# Mutating a minibinder against 5-carboxymethyl-2-hydroxymuconate isomerase

The target is 5-carboxymethyl-2-hydroxymuconate isomerase, an enzyme from Pseudomonadota. The site is a mostly helical surface where glutamates flank an alanine-rich, nonpolar patch.

Target sequence: MPHLVIEATANLRLETSPGELLEQANAALFASGQFGEADIKSRFVTLEAYRQGTAAVERAYLHACLSILDGRDAATRQALGESLCEVLAGAVAGGGEEGVQVSVEVREMERASYAKRVVARQR

Starting 66-residue minibinder: MRRGRSPDDEERRAAYLAAAEELYRAYYKNSKAGLYYRLLMRAYASGSVERAEQTLEIFARLLERR

Co-folded model of the target and the binder:
């Protein structure tokens, strides 16, 4: 941990490639001081089927979920979410009349519910 | 309470702040420069000087690609 999933509607226009956005997001998480560098794992998912609201208007959105182990206080979680939200917003290439909605949720995983192993190769 | 800082830590922190300001000045027209500067200030305030220096190097590389 941490685990970051960034999802974006397929019609969303980005100023950067998804790979560059992941680099920027990981850098922001590292800058927080909360995580070991190699533990930060992120992925980008393009949403091919999506809907925002009920109006007959073409819209786009960008949402990320950061999963972290429990034990951090609310101020730390809020700062992580705000930093990621700023990175994501800076990646959007424009939003039309309504703008593009960008959101981040920081979720806590219970330590008892999380398992991790490093598989070593000795060749 | 944190333990007191060594003279080496204070010199490194001063050099860090100067380098962060220089990086911002060099790239202020880039839309991400302000964000990275704020993140560098958070790293300075909350972490070891070593982590702050590594963060600066990462952001410098990201800005230089642009």
């Amino acid at each position: 941990m941490p685990h970051l999933v960034i999802e974006a509607t397929a019609n969303l226009r980005l100023e950067t490639s998804p790979g560059e956005l992941l680099e920027q997001a990981n850098a922001a998480l590292f800058a927080s001081g909360q995580f070991g560098e190699a533990d930060i794992k992120s992925r980008f998912v393009t949403l091919e089927a999506y809907r925002q609201g009920t109006a007959a208007v073409e819209r786009a959105y960008l949402h990320a979920c950061l999963s972290i182990l429990d034990g951090r206080d609310a101020a730390t979680r809020q700062a992580l979410g705000e930093s990621l939200c700023e990175v994501l917003a800076g990646a959007v290439a424009g939003g039309g009349e309504e703008g593009v909605q960008v959101s981040v949720e920081v979720r806590e995983m219970e330590r008892a519910s999380y398992a991790k192993r490093v598989v070593a190769r000795q060749r | 309470m944190r333990r007191g800082r060594s003279p080496d830590d204070e010199e490194r922190r001063a050099a860090y702040l100067a380098a962060a300001e220089e990086l911002y000045r060099a790239y202020y027209k880039n839309s991400k420069a302000g964000l990275y500067y704020r993140l560098l200030m958070r790293a300075y305030a909350s972490g070891s000087v070593e982590r702050a220096e590594q963060t600066l190097e990462i952001f410098a590389r990201l800005l230089e690609r642009r």

All structures and binding effects here are computed predictions, not measurements.

Binder helices 2 and 3 cover target A27, A28, F30, A31 and V87, while binder R38, R65 and R66 form salt bridges with target E86, E23 and E20, respectively. Each mutant is compared with the parent sequence, meaning the best design so far. Residues belong to the binder unless marked as the target's.

## E10R+Y16F

The predicted effect of E10R+Y16F on binding is favorable, and both mutations enter the parent sequence. One reverses a charge and the other removes a hydroxyl. Neither helix 1 position touches the target consistently before or after, so contacts don't explain the gain.

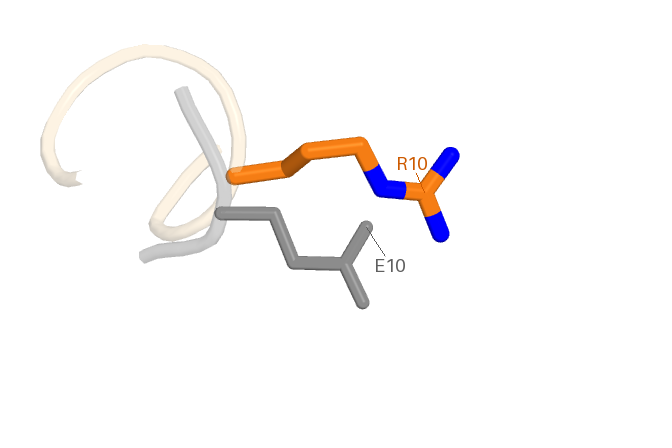
E10R has no target residue near enough to draw; close-ups show old side chains in gray, new ones in orange and target residues in blue. Here and below, any dashes link polar atoms that lie close in one sampled model; some don't hold up in repeat predictions, and the text doesn't count them.

## R38W+L39V+R42N

Introduce R38W+L39V+R42N and you get a steep decline in predicted binding, with no reliable placement of the binder. In the parent's helix 2, R38 pairs with target E86, L39 rests on target A28 and R42 hydrogen-bonds to target S83. Removing two positive charges near a glutamate may contribute.

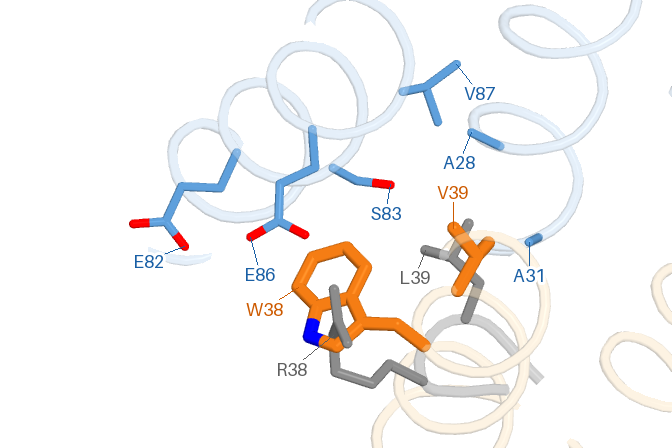
L39V and R38W, with target A28, S83, E86 and V87.

## K32N+A43L+L62K

With K32N+A43L+L62K, modelled binding deteriorates sharply and the binding mode becomes uncertain. The parent's K32 touches target Q24 and the backbone of target G90, A43 meets target A31, and L62 lies against target E23 and Q24. Leucine may crowd the alanine-to-alanine contact, though nothing isolates that effect.

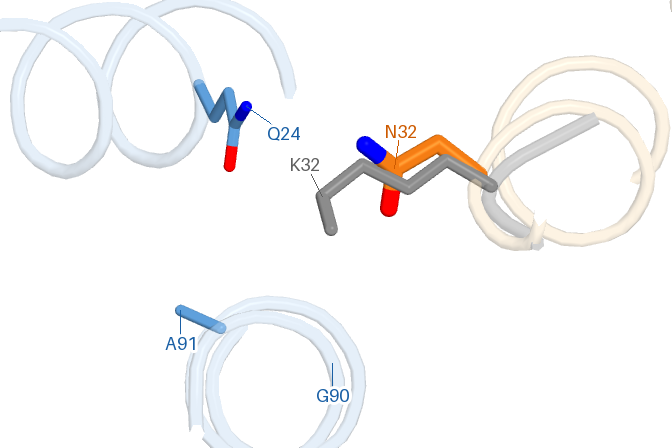
K32N overlaid on the parent's pose, with target Q24, G90 and A91.

## R51M+T55I+I58F

The R51M+T55I+I58F mutant is predicted to perform worse than the parent sequence. On helix 3, methionine cannot reproduce R51's hydrogen bonds to the backbone of target F30 and F35. The other mutations add bulk where T55 meets target A31 and I58 meets target A27 and F30. Crowding is plausible, but the model is too uncertain to show it.

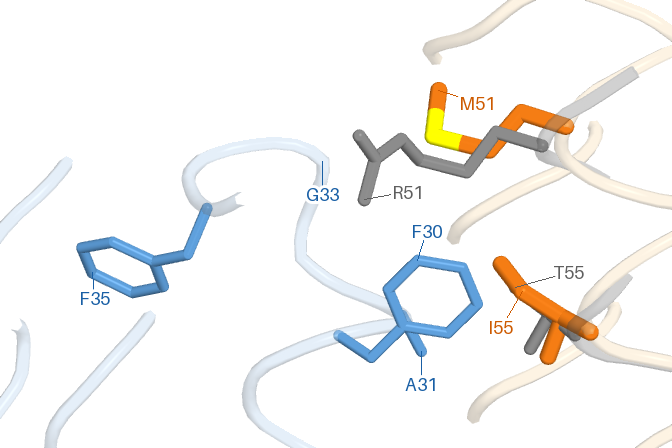
R51M and T55I, with target F30, A31, G33 and F35.

## R38K+T55Y+R65K

Provided R38K+T55Y+R65K is present, the binder's hold is expected to loosen greatly. No dependable pose emerges. The lysines retain the charges that pair with target E86 and E23, albeit with shorter reach, so one suspect is the large tyrosine facing target A31.

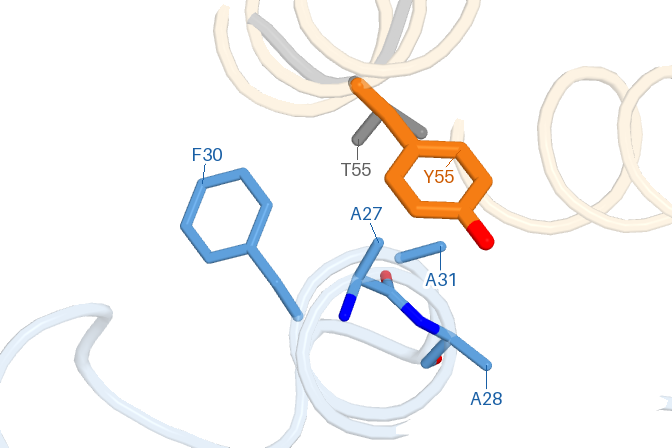
T55Y overlaid on the parent's pose, with target A27, A28, F30 and A31.

## R10E+A26R+K32S

The computed effect of R10E+A26R+K32S is roughly neutral, so the parent sequence stays. Positions 10 and 26 remain off the interface. S32 trades lysine's contacts with target Q24 and G90 for a hydrogen bond to that glutamine, which binder Y36 now also touches. These exchanges may balance out.

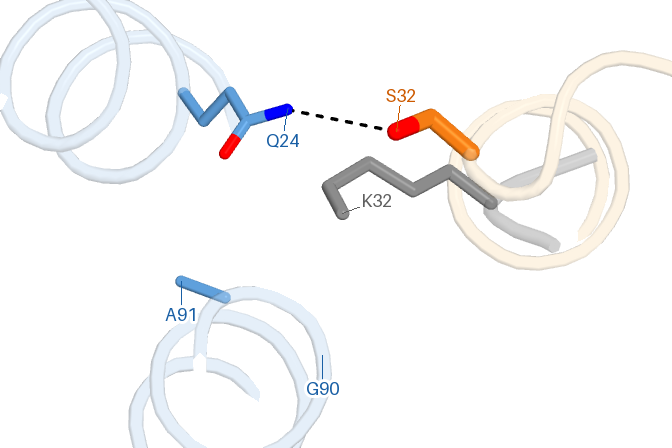
K32S, with target Q24, G90 and A91.

## R38A+R51H

Introduce R38A+R51H and you get no real shift in predicted binding, so neither is kept. A38 loses the salt bridge to target E86. H51 still covers target F30 and G33, adds target A31, and hydrogen-bonds to the target backbone. Either the bridge is dispensable or histidine compensates.

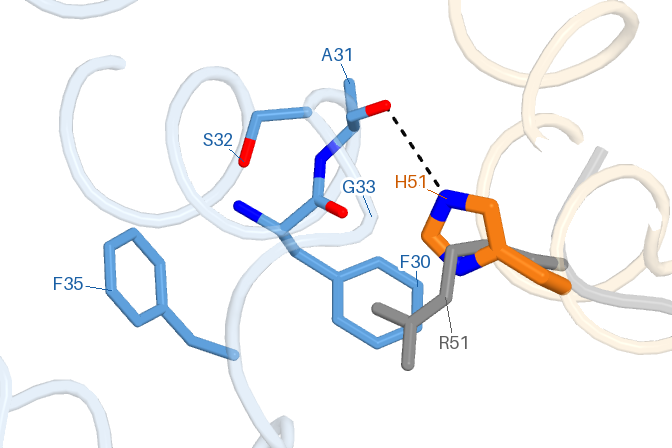
R51H, with target F30, A31, G33 and F35.

## L35R+I58W+R65K

With L35R+I58W+R65K, predicted binding deteriorates badly, leaving the new contacts unresolved. L35R puts a charge where leucine touches target E86 and V87, which could suit the glutamate but not the valine. Tryptophan may overfill the space over target A27 and F30, and lysine shortens the partner of target E23.

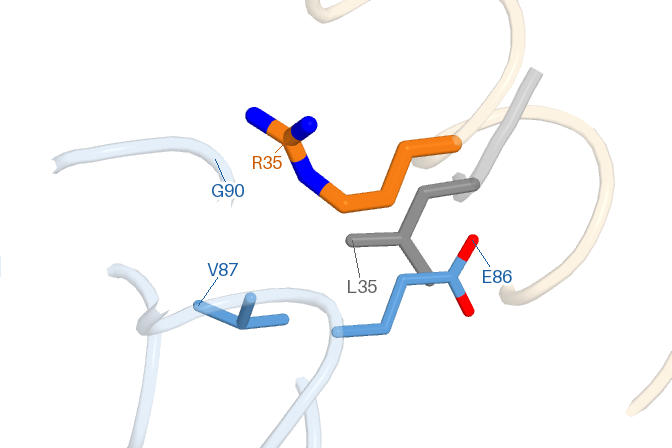
L35R, with target E86, V87 and G90.

## R10E+L39I+A43M

Against the target, R10E+L39I+A43M performs worse than the parent sequence in the prediction, and its placement is doubtful. The parent's R10 makes no lasting contact, while L39 and A43 touch target A28 and A31. As with A43L, a larger residue at 43 may push the helices apart.

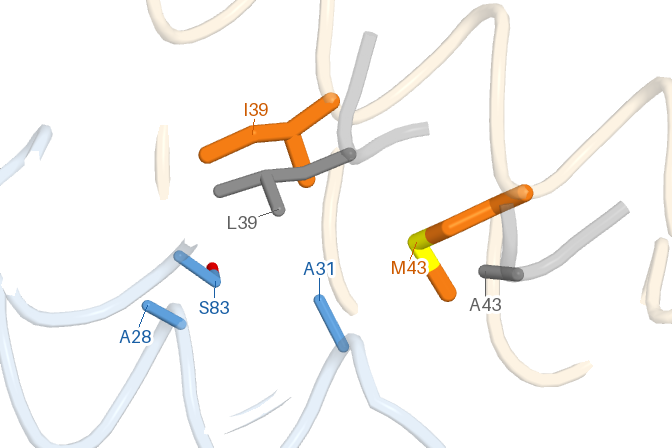
L39I and A43M, with target A28, A31 and S83.

## S31R+L39I+T55S

Provided S31R+L39I+T55S is present, the binder's hold is predicted to tighten, and all three are carried forward. Loop residue S31 has no stable contact, whereas R31 forms a salt bridge with target E15 and hydrogen bonds to the backbone of target G90 and V92. I39 only grazes target A28 and nearby residues, and the smaller S55 still meets target A31. Arginine's reach and charge offer an explanation, but the gain belongs to the trio.

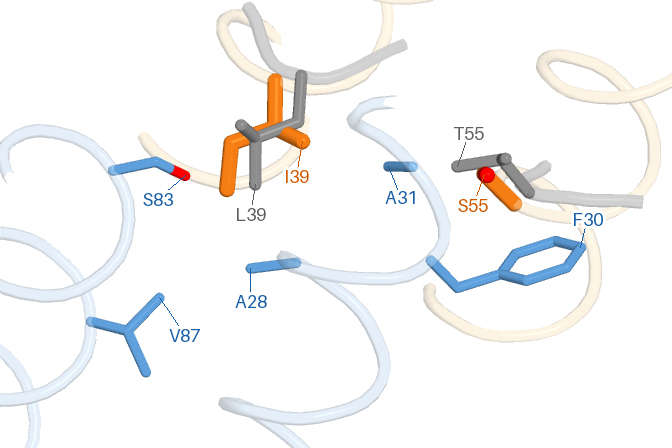
L39I and T55S, with target A28, A31, S83 and V87.

## I39E+R51H+R65N

The predicted effect of I39E+R51H+R65N is strongly detrimental, with no trustworthy pose. R51H is tolerated in an earlier mutant, which points toward the other two. E39 would place a charge near nonpolar target A28 and V87, and neutral N65 cannot form a salt bridge with target E23.

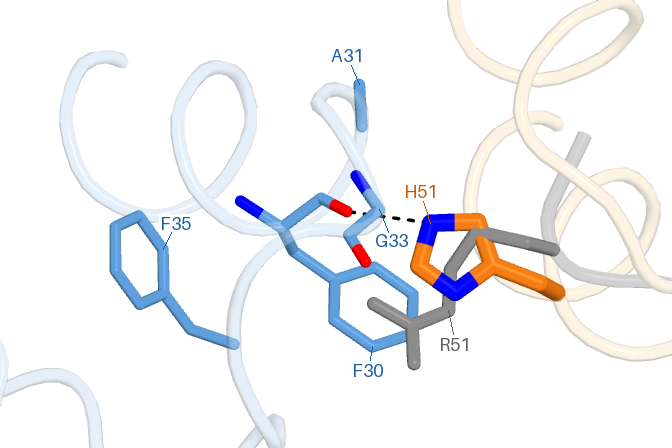
R51H, with target F30, A31, G33 and F35.

## R31P+R51T+F59Y

Introduce R31P+R51T+F59Y and you get a decline in modelled binding. Proline loses all of R31's contacts, including the bridge to target E15. T51 touches only target A31 and gives up its backbone hydrogen bonds. Y59 stays on target A27 and swaps contact with target A31 for a hydrogen bond to the backbone of target A28, apparently too little compensation.

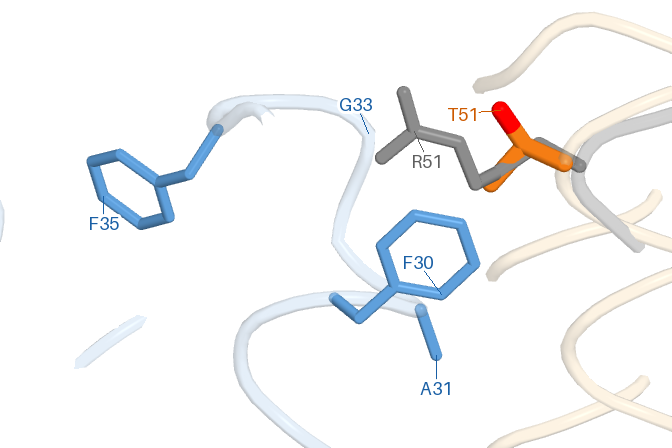
R51T, with target F30, A31, G33 and F35.

## K32H+R51W

With K32H+R51W, predicted binding deteriorates. H32 and Y36 both gain hydrogen bonds to target Q24, and H32 touches target G90. W51 keeps the contacts with target F30 and G33 but loses the bond to target F35. With gains as well as losses, the contacts don't clearly explain the decline.

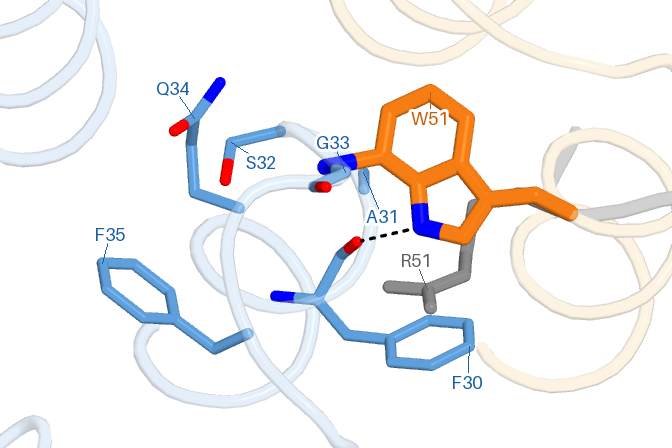
R51W, with target F30 through F35.

## R42Y+S55P

The R42Y+S55P mutant is predicted to perform far worse than the parent sequence. Y42 loses the hydrogen bond to target S83 and merely brushes target S32. P55 touches target A27, F30 and A31, but R51's hydrogen bond and I58's packing with target F30 disappear. Proline lacks a backbone NH and may distort helix 3.

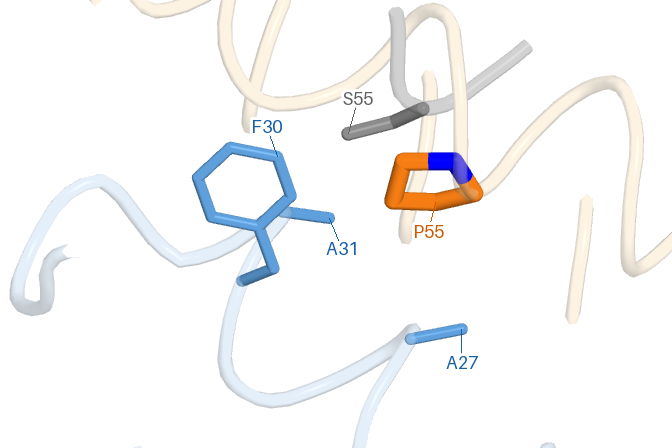
S55P, with target A27, F30 and A31.

## K32S+S48P+R51I

Provided K32S+S48P+R51I is present, the modelled hold tightens, making this the parent sequence. I51 replaces backbone hydrogen bonding with nonpolar packing across target F30, A31 and G33. S32 and Y36 both hydrogen-bond to target Q24. P48 makes no steady contact but might stiffen its loop. The individual contributions can't be separated.

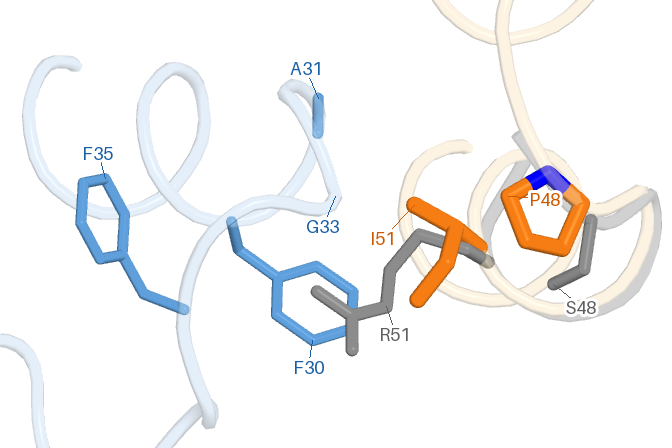
R51I and S48P, with target F30, A31, G33 and F35.

## L35A+I51R+L62I

The predicted effect of L35A+I51R+L62I is about neutral, and the parent sequence stays. A35 loses target V87, and S32 and Y36 release target Q24. In a seemingly even exchange, R51 regains its backbone bonds, I62 touches target Q24, and I39 and R42 reach target S83.

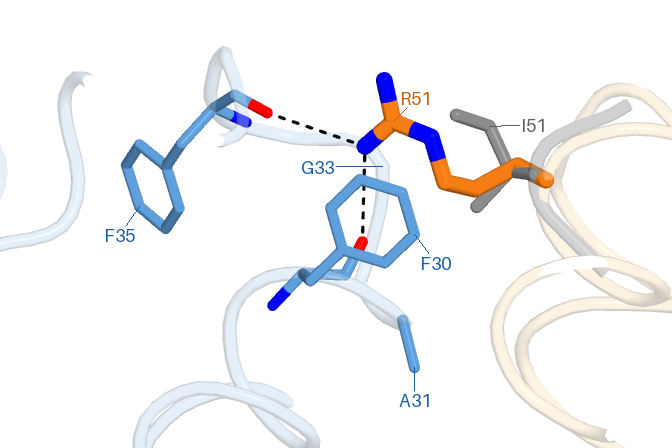
I51R, with target F30, A31, G33 and F35.

## R42Q+I51N+R65N

Introduce R42Q+I51N+R65N and you get a large decline in predicted binding, without a credible pose. The parent's R42 and R65 pair with target E86 and E23, and I51 covers target F30. Three neutral amides probably sacrifice both charge pairing and nonpolar packing.

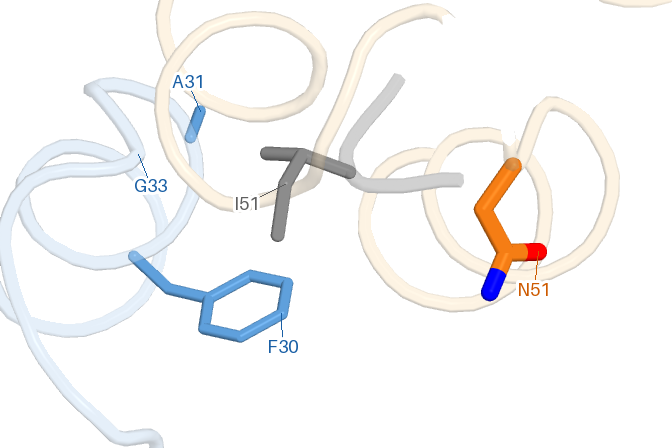
I51N overlaid on the parent's pose, with target F30, A31 and G33.

## What this target wants from a binder

The best design carries E10R+Y16F+S31R+K32S+L39I+S48P+R51I+T55S. Its interface is confidently modelled, and it is predicted to bind far better than the start.

Final sequence: MRRGRSPDDRERRAAFLAAAEELYRAYYKNRSAGLYYRILMRAYASGPVEIAEQSLEIFARLLERR

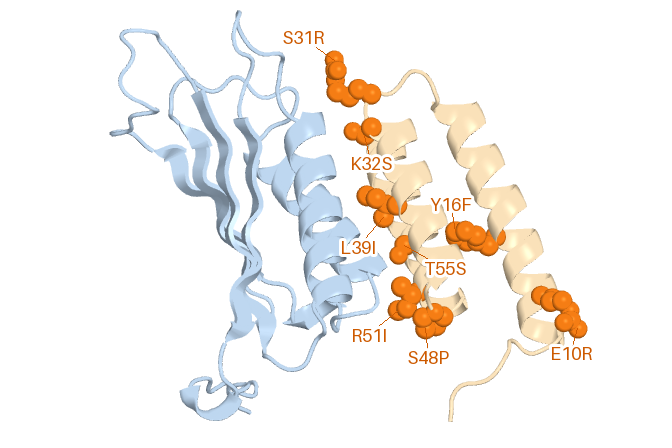
The final complex, with the target pale blue, the binder pale orange and mutated side chains as orange spheres.

The predictions favor a nonpolar center: L35 on target V87, I39 on target A28, F59 on target A27, and I51 and I58 around target F30. Position 51 also accommodates arginine or histidine in some combinations. Small residues suit 43 and 55, near target A31.

At the rim, they favor arginines facing glutamates: R31 with target E15, R38 and R42 with target E86, R65 with target E23, and R66 with target E20. Of these, R38 appears replaceable. S32 and Y36 supply hydrogen bonds to target Q24.

They disfavor extra bulk at 43, 55 or 58, proline at 55, charge at 35 or 39, and loss of R31, R42 or R65. Every mutant combines mutations, so these single-position preferences remain inferences.